The target was a DUF1840 domain-containing protein from Legionellaceae.

Target sequence: MITFSCDAYENISYFNDVAKSLLSLMGHSGAVPGALTAEEVSEALSNLQQGLGRDKTNSAQKDTDDEEPQISLRKRAVPLISMLEAAVKKKCDVMWS

Starting nanobody sequence: QLQLVESGGGLVQAGGSMRLSCAASGFSDDDAIGWHRQAPGKQRELVAKIWDDLPDYDDSVKGRFTISRDNTKNTVYLQMNSLKVEDTAVYYCAATERDYAEEYDYWGQGTQVTVSS

Modelled complex:
């Protein structure tokens, strides 16, 4: 279990492989423990949303029809996205361990 | 009324299989339901959870345990295969309205699983 925390949100826990997949989409190495400074959170949030959304935007293209694991990761990411949005708004560091 | 009732625990030989059931009255697929276990002298740990029909597993049980939900029966199952002595614990079904929460809000009574060598 890897737990994300910041001052602006309640703690969020994921199993290791889910957490590491989300960290990778945020543009992070996946090292545990780790942190984002308040200044880094906005870019990490943007990276995460872009990584989760790119498979959805090509639904008119029939070449990308087997993206169910990425759709599932998008659903799992919703609480973390909310934490990162709150951290951007409140200018908080985000940590995980 | 919100209620969690476990069944299916017992004694099994190492390498064997067992299925636990959790009757989860009053909960929906928006609620996270997780199987936690507590071995003697150890902290309680979450080993499998299901939310919105998405299963997730701790590394220690991945590939051996399968969590599933039958919404027509309001029941969550934990199929445990390739059981090891270290899987011996009291298994608790728990629920929360937050799939990411560190702490679960509602708990069953627990069922003993004993794996003998």
């Amino acid at each position: 279990m890897i737990t994300f925390s910041c001052d602006a949100y309640e703690n969020i826990s994921y199993f290791n492989d889910v957490a590491k997949s989300l960290l990778s989409l945020m543009g992070h190495s996946g090292a545990v423990p780790g942190a984002l400074t308040a200044e880094e959170v906005s870019e990490a949030l943007s990276n995460l949303q872009q990584g989760l959304g790119r498979d959805k935007t090509n639904s008119a293209q029939k070449d990308t029809d087997d993206e169910e694991p990425q759709i599932s990761l998008r659903k799992r990411a919703v609480p973390l996205i909310s934490m990162l949005e709150a951290a951007v708004k409140k200018k908080c560091d985000v940590m995980w361990s | 009324q919100l209620q969690l009732v476990e069944s299916g625990g017992g004694l099994v030989q190492a390498g064997g299989s067992m299925r636990l059931s959790c009757a989860a009255s009053g909960f929906s697929d928006d609620d996270a339901i997780g199987w936690h276990r507590q071995a003697p002298g150890k902290q309680r740990e979450l080993v499998a959870k299901i939310w919105d029909d998405l299963p997730d597993y701790d590394d220690s049980v991945k590939g051996r345990f399968t969590i599933s939900r039958d919404n027509t029966k309001n029941t969550v199952y934990l199929q445990m295969n390739s059981l090891k002595v270290e899987d011996t614990a009291v298994y608790y079904c728990a629920a929360t309205e937050r799939d990411y929460a560190e702490e679960y809000d509602y708990w069953g009574q627990g069922t003993q699983v004993t794996v003998s060598s």

Every structure and binding outcome here was computed, not measured.

With Lys49→Arg, Tyr100→Phe and Ala101→Ser in the binder (numbered sequentially along each chain), predicted binding was weaker than for the starting design, which remained the baseline. Lys49 in CDR2 had rested against target Phe15. In CDR3, Tyr100 had paired its backbone with target Ser13 and touched target Pro79, while Ala101 had no lasting partner. The mutant could not be placed reliably, so its contacts offered no explanation.

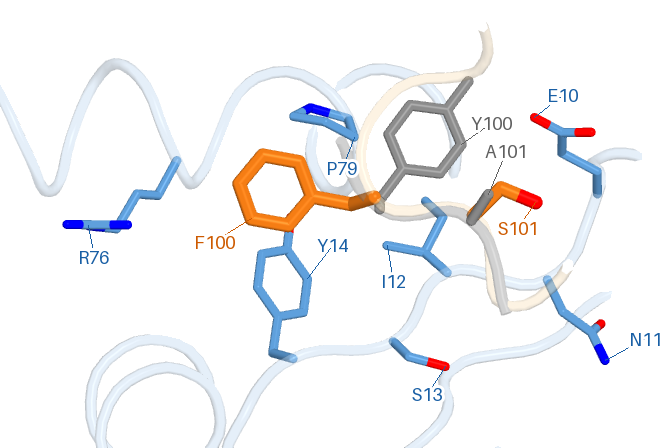
Tyr100→Phe and Ala101→Ser near target Ser13 and Pro79, with old side chains gray, new ones orange and target residues blue. Only one of the repeated predictions is pictured each time, with dashes for its possible hydrogen bonds; the text follows the consensus of the predictions, so the two can differ.

Asp52→Arg with Tyr100→Leu was predicted to destabilize the complex greatly. Asp52 in CDR2 had formed a salt bridge with target Lys75, so arginine may have turned attraction into repulsion. Leucine also removed the aromatic ring beside target Pro79. No dependable binding geometry emerged, and the two effects could not be separated.

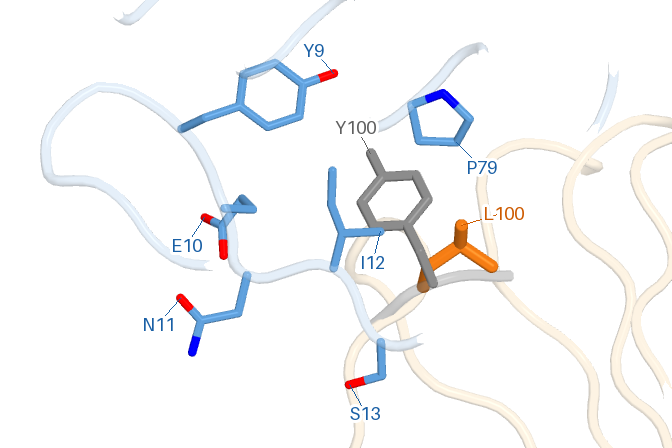
Tyr100→Leu near target Ile12, Ser13 and Pro79.

Tyr100→Phe, Ala101→Ser and Glu102→His together seemed to hurt predicted binding. Glu102 in CDR3 had touched and hydrogen-bonded to target Asn11, but the new contacts were uncertain. This mutant shared two substitutions with the first, and neither comparison isolated them.

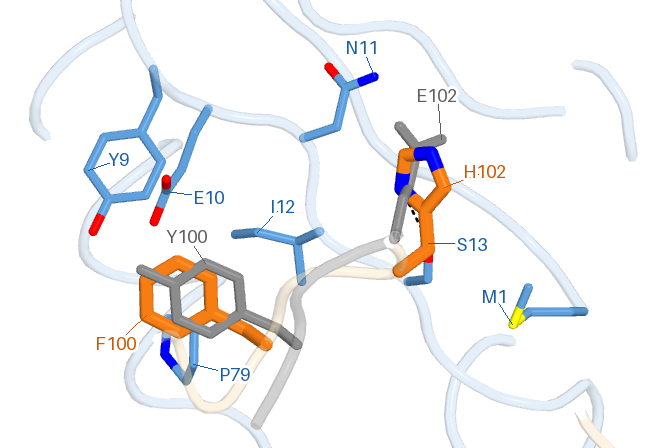
Tyr100→Phe and Glu102→His near target Asn11, Ser13 and Pro79.

With Asp99→Pro, Tyr100→Phe and Tyr104→Trp, all in CDR3, the binder was expected to bind more avidly, and this mutant became the baseline. Phe100 kept the backbone hydrogen bond to target Ser13 and nestled against target Ile12, Tyr14 and Arg76 as well as Pro79. Losing the hydroxyl may have let the ring settle better against these side chains. Neither Pro99 nor Trp104 held a steady contact, but either could have shaped the loop, so the gain belonged to the set.

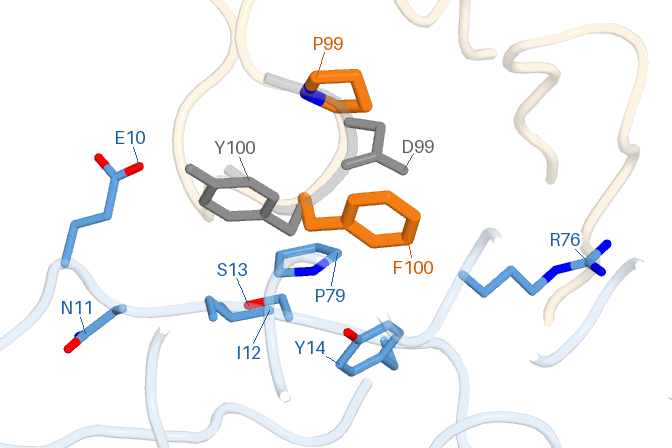
Tyr100→Phe and Asp99→Pro near target Ile12, Tyr14, Arg76 and Pro79.

For Glu102→His alone, predicted affinity went down. Glutamate had lain against target Thr3 and Asn11 and hydrogen-bonded to the latter. Histidine instead bonded to target Thr3 and Ser13. In this setting, the new bonds apparently did not repay the lost hold on target Asn11.

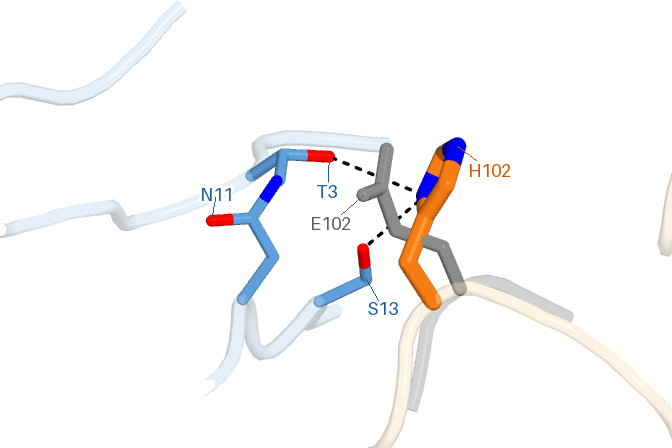
Glu102→His with target Thr3, Asn11 and Ser13.

Pro99→Asp, Phe100→Tyr and Glu102→Ala were predicted to render the binder far less potent at binding than the baseline. Tyr100 retained the backbone bond to target Ser13 but lacked phenylalanine's contacts with target Ile12 and Arg76. Ala102 touched target Asn11 and Ile12 and paired backbones with the former, while binder Lys49 gained a bond to the backbone of target Ser13. Poorer ring packing, a looser loop or the missing glutamate could each have outweighed those additions.

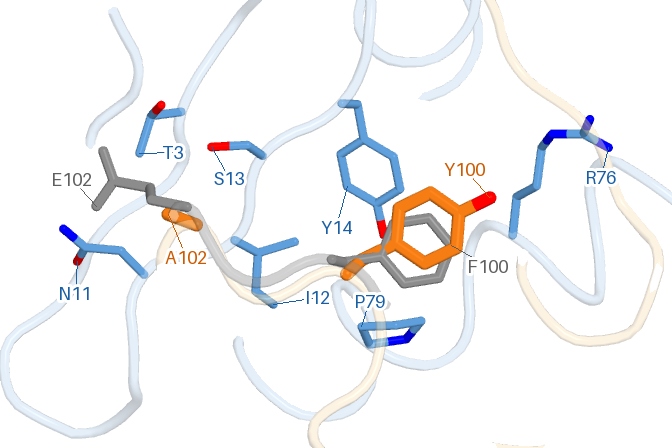
Phe100→Tyr and Glu102→Ala near target Asn11, Ile12, Tyr14 and Arg76.

With Lys49→Arg and Glu102→His in place, predicted binding was far stronger, and both were carried forward. Lysine had only grazed target Ser13 and Phe15, whereas the longer arginine hydrogen-bonded to the backbone of Ser13. His102 also bonded to that serine, paired backbones with target Asn11, and lay against target Thr3, Asn11 and Ile12. Because histidine alone had done worse on the same baseline, adding arginine made the difference, perhaps by securing the target strand in a position that suited histidine. Arginine had also appeared in the unfavorable first mutant, so its value probably depended on its neighbors.

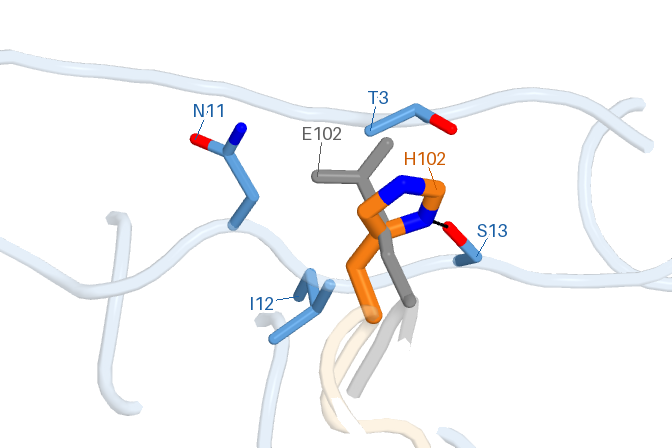
Glu102→His with target Thr3, Asn11, Ile12 and Ser13.

Arg49→Lys, Pro99→Asp and Phe100→Tyr greatly destabilized the modelled complex. Lys49 touched target Phe15 instead of bonding to Ser13. Tyr100 left target Ser13, Tyr14 and Arg76, hydrogen-bonding to target Tyr9 and lying against Tyr9, Glu10, Ile12 and Pro79 there. Asp99 had no regular partner. Losing links to the target strand from both loops plausibly contributed to the drop.

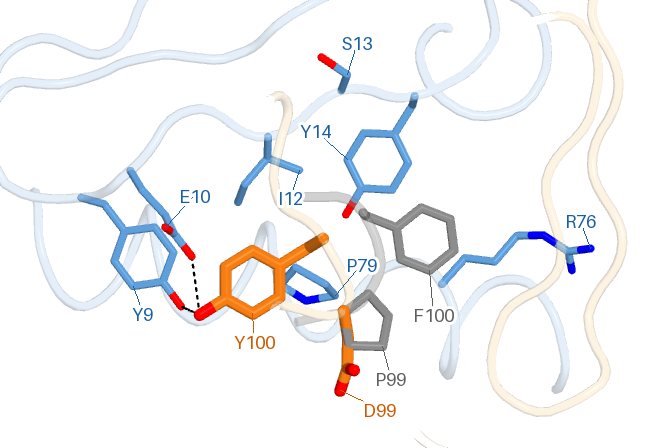
Phe100→Tyr and Pro99→Asp near target Tyr9, Ser13 and Pro79.

Arg49→Asn with Leu54→Tyr seemed to hurt predicted binding badly. Leu54 in CDR2 had fitted against Ser72, Lys75 and Arg76 on a target helix. The bulkier tyrosine reached target Val18, Pro69 and Leu73, Asn49 bonded to target Arg76 instead of Ser13, and the binder shifted. Binder Asp29 and Asp30 picked up target Lys75, but Asp52 lost its salt bridge there, Pro55 lost its bond to target Arg76, and framework Leu46 left target Met1. The new contacts thus came at the expense of established ones.

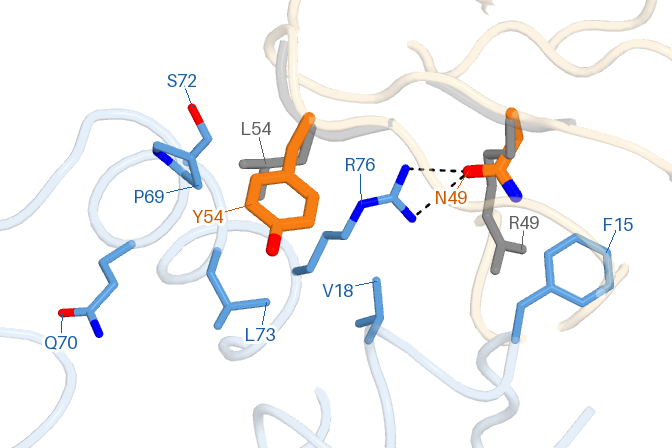
Leu54→Tyr and Arg49→Asn near target Val18, Ser72 and Arg76, with the old binder laid onto the new pose.

With Pro99→Asp, Phe100→Tyr and His102→Leu, the binder was expected to bind far less avidly. Tyr100 still touched target Tyr14 and Pro79 but lost Arg76 and the backbone pairing with Ser13. Leu102, whose side chain cannot hydrogen-bond, merely brushed target Asn11 and Ser13. Asp99 stayed unengaged, and binder Asp59 lost a bond to target Asn16. CDR3 appeared to have largely released the target strand.

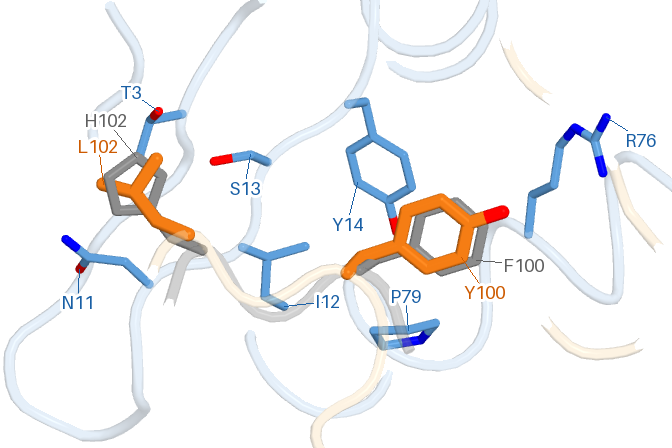
Phe100→Tyr and His102→Leu near target Asn11, Ser13, Tyr14 and Pro79.

For Arg49→Leu, Leu54→Thr and Asp56→Ser, computed affinity fell. Leu49 traded the bond to target Ser13 for contact with Phe15, and the smaller Thr54 no longer held the target helix. Ser56 stayed against target Phe15 but could not reproduce aspartate's salt bridge to Arg76. Binder Pro55 also lost its bond to that arginine, leaving several possible causes across CDR2.

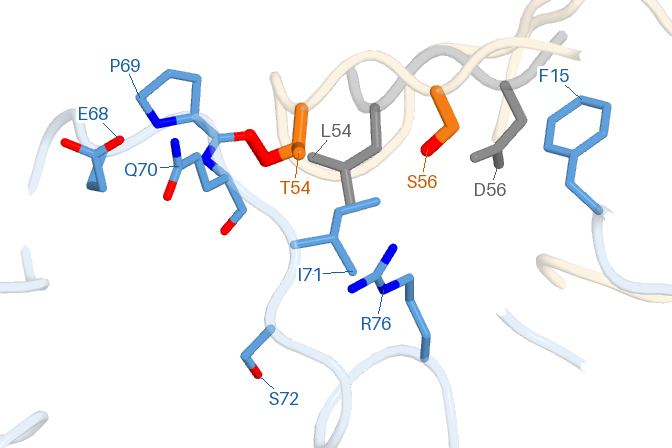
Leu54→Thr and Asp56→Ser near target Phe15, Ser72 and Arg76.

Arg49→Pro, Asp56→Leu and Pro99→Ser were predicted to make the nanobody a far less potent binder. They removed the side chains that had bonded to target Ser13 and Arg76, along with a proline that skimmed target Pro79. Proline at position 49 might also have distorted the binder's backbone, but the mutant's placement was too uncertain to tell.

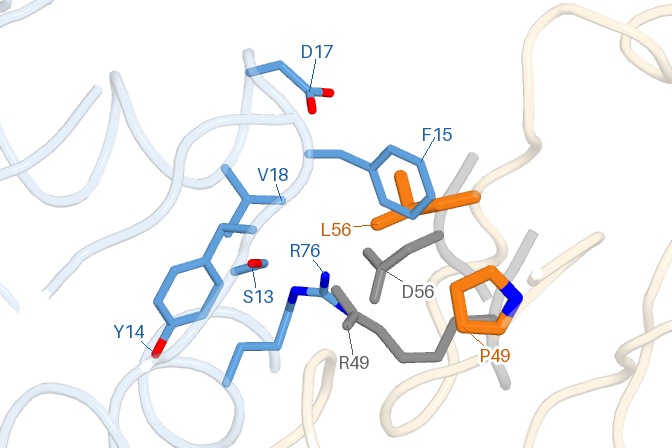
Asp56→Leu and Arg49→Pro near target Ser13, Phe15 and Arg76.

With Arg49→Lys and Leu54→Asp in place, modelled binding was weaker than for the baseline. Asp54 gave up leucine's contact with target Lys75 but formed a hydrogen bond to Ser72 and a salt bridge to Arg76 on the same helix. Lys49 lost its hold on target Ser13, as did binder Asp59 on target Asn16. Those losses, or the cost of stripping water from a new charge, may have outweighed the added bonds.

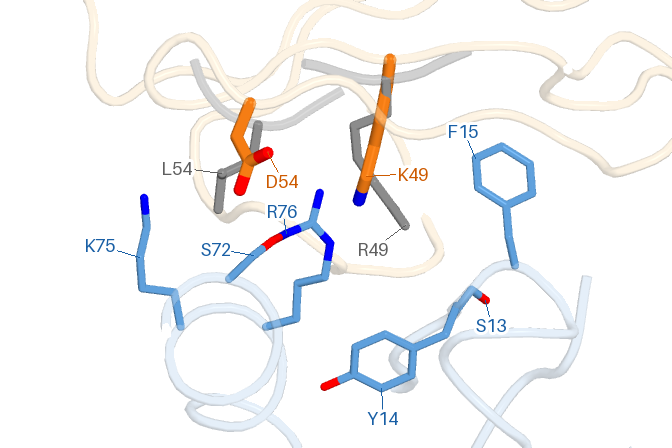
Leu54→Asp and Arg49→Lys near target Ser13, Ser72 and Arg76.

Pro55→Asp was predicted to stabilize the complex and joined the baseline. This CDR2 position made a backbone hydrogen bond to target Arg76 both before and after. The new contact appeared nearby, where binder Asp53 formed a salt bridge with target Lys75. Removing proline's ring may have freed the loop to make that bridge, and extra negative charge probably suited the basic helix.

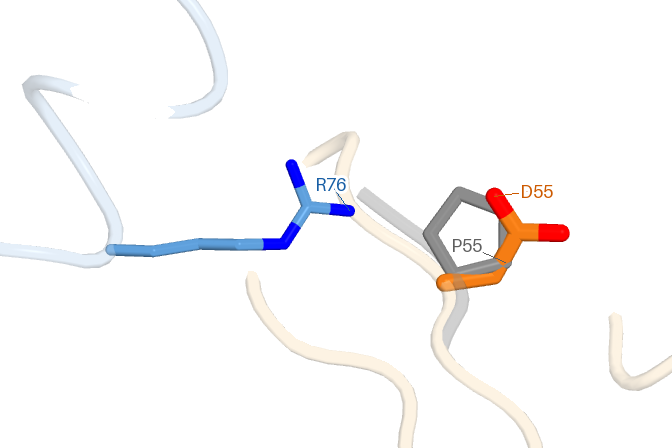
Pro55→Asp with target Arg76.

Asp56→Asn seemed to hurt predicted binding severely. Asparagine, nearly the same shape but neutral, stayed against target Phe15. At target Arg76, however, a hydrogen bond replaced the salt bridge and close packing. As this was the only substitution, it pointed strongly to a need for negative charge at binder position 56.

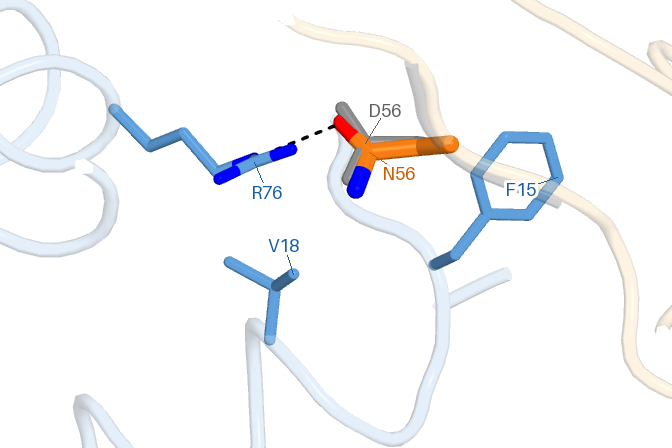
Asp56→Asn with target Phe15, Val18 and Arg76.

With Phe100→Ile, the binder was expected to bind much less avidly. Isoleucine preserved the backbone bond to target Ser13 and contact with Tyr14 and Pro79, but missed Arg76. Binder Trp51 moved from target Lys75 to Arg76, binder Asp52 lost its salt bridge, and binder Asp59 approached the like-charged target Asp17. Hydrophobicity alone was apparently insufficient, and the flat ring may also have helped keep CDR2 aligned.

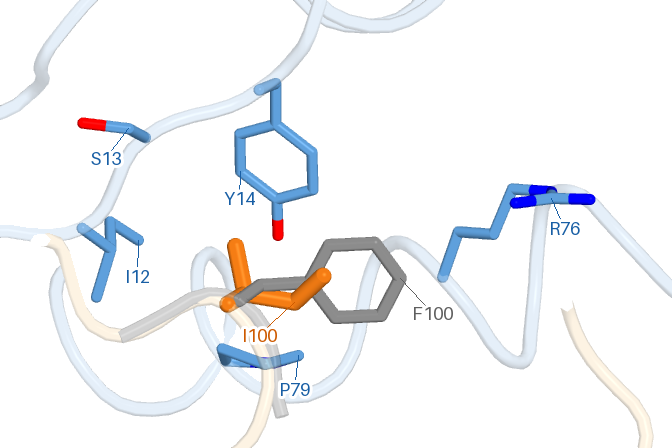
Phe100→Ile near target Ser13, Tyr14, Arg76 and Pro79.

For Asp58→Tyr, Phe100→Val and Ala101→Gln, predicted affinity dropped steeply. Asp58 in CDR2 had leaned on target Phe15, and Ala101 had lightly brushed target Glu10, Asn11 and Ile12. Larger residues might have crowded these sites while valine underfilled the ring's space, but no trustworthy arrangement was available to check this.

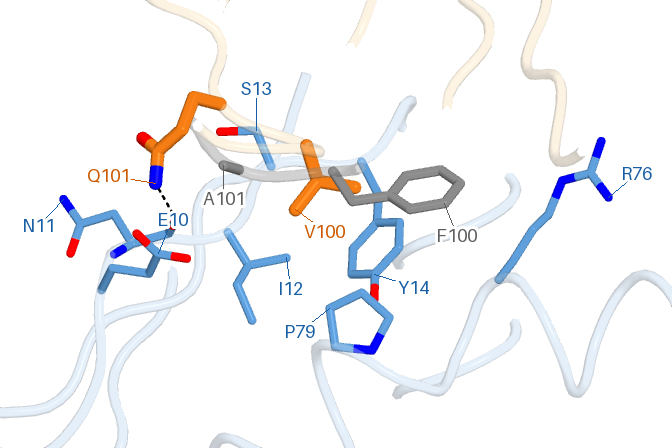
Phe100→Val and Ala101→Gln near target Asn11, Ile12, Tyr14 and Pro79.

The best design was the baseline established by Pro55→Asp, which also carried Lys49→Arg, Asp99→Pro, Tyr100→Phe, Glu102→His and Tyr104→Trp. It was predicted to bind far better than the start, with a confidently modelled interface.

Final sequence: QLQLVESGGGLVQAGGSMRLSCAASGFSDDDAIGWHRQAPGKQRELVARIWDDLDDYDDSVKGRFTISRDNTKNTVYLQMNSLKVEDTAVYYCAATERPFAHEWDYWGQGTQVTVSS

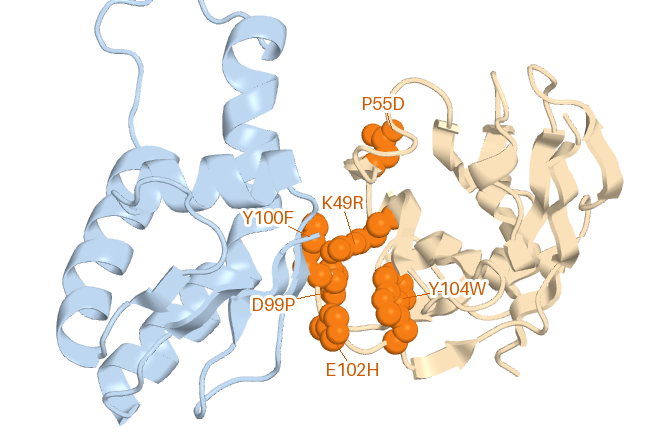
The final complex, with the target pale blue, the binder pale orange and side chains that differ from the start as orange spheres.

The predictions favored a binder that held both the target strand around Ser13 and the helix bearing Lys75 and Arg76. At the strand, they favored a long hydrogen-bond donor, Arg49, together with the polar ring of His102, plus backbone pairing from binder positions 100 and 102. Phe100 spanned strand and helix with a plain aromatic ring. At the helix, they favored an acidic CDR2, with Asp56 bridging to target Arg76, Asp55 alongside, and Asp52 and Asp53 facing target Lys75, while Trp51 and Leu54 supplied nonpolar packing. Binder Leu46 against target Met1 and Phe15, and salt bridges from binder Lys62 and Arg98 to target Asp17 and Glu10, were present but never varied. Pro99 and Trp104 were never tested alone.

The clearest things to avoid were neutralizing binder Asp56, replacing Phe100 with a branched aliphatic residue, and introducing His102 without Arg49. Mutants that restored Tyr100, replaced Arg49 or Leu54, enlarged Ala101 or reversed the charge of Asp52 were also predicted to bind worse, though those substitutions always came with others.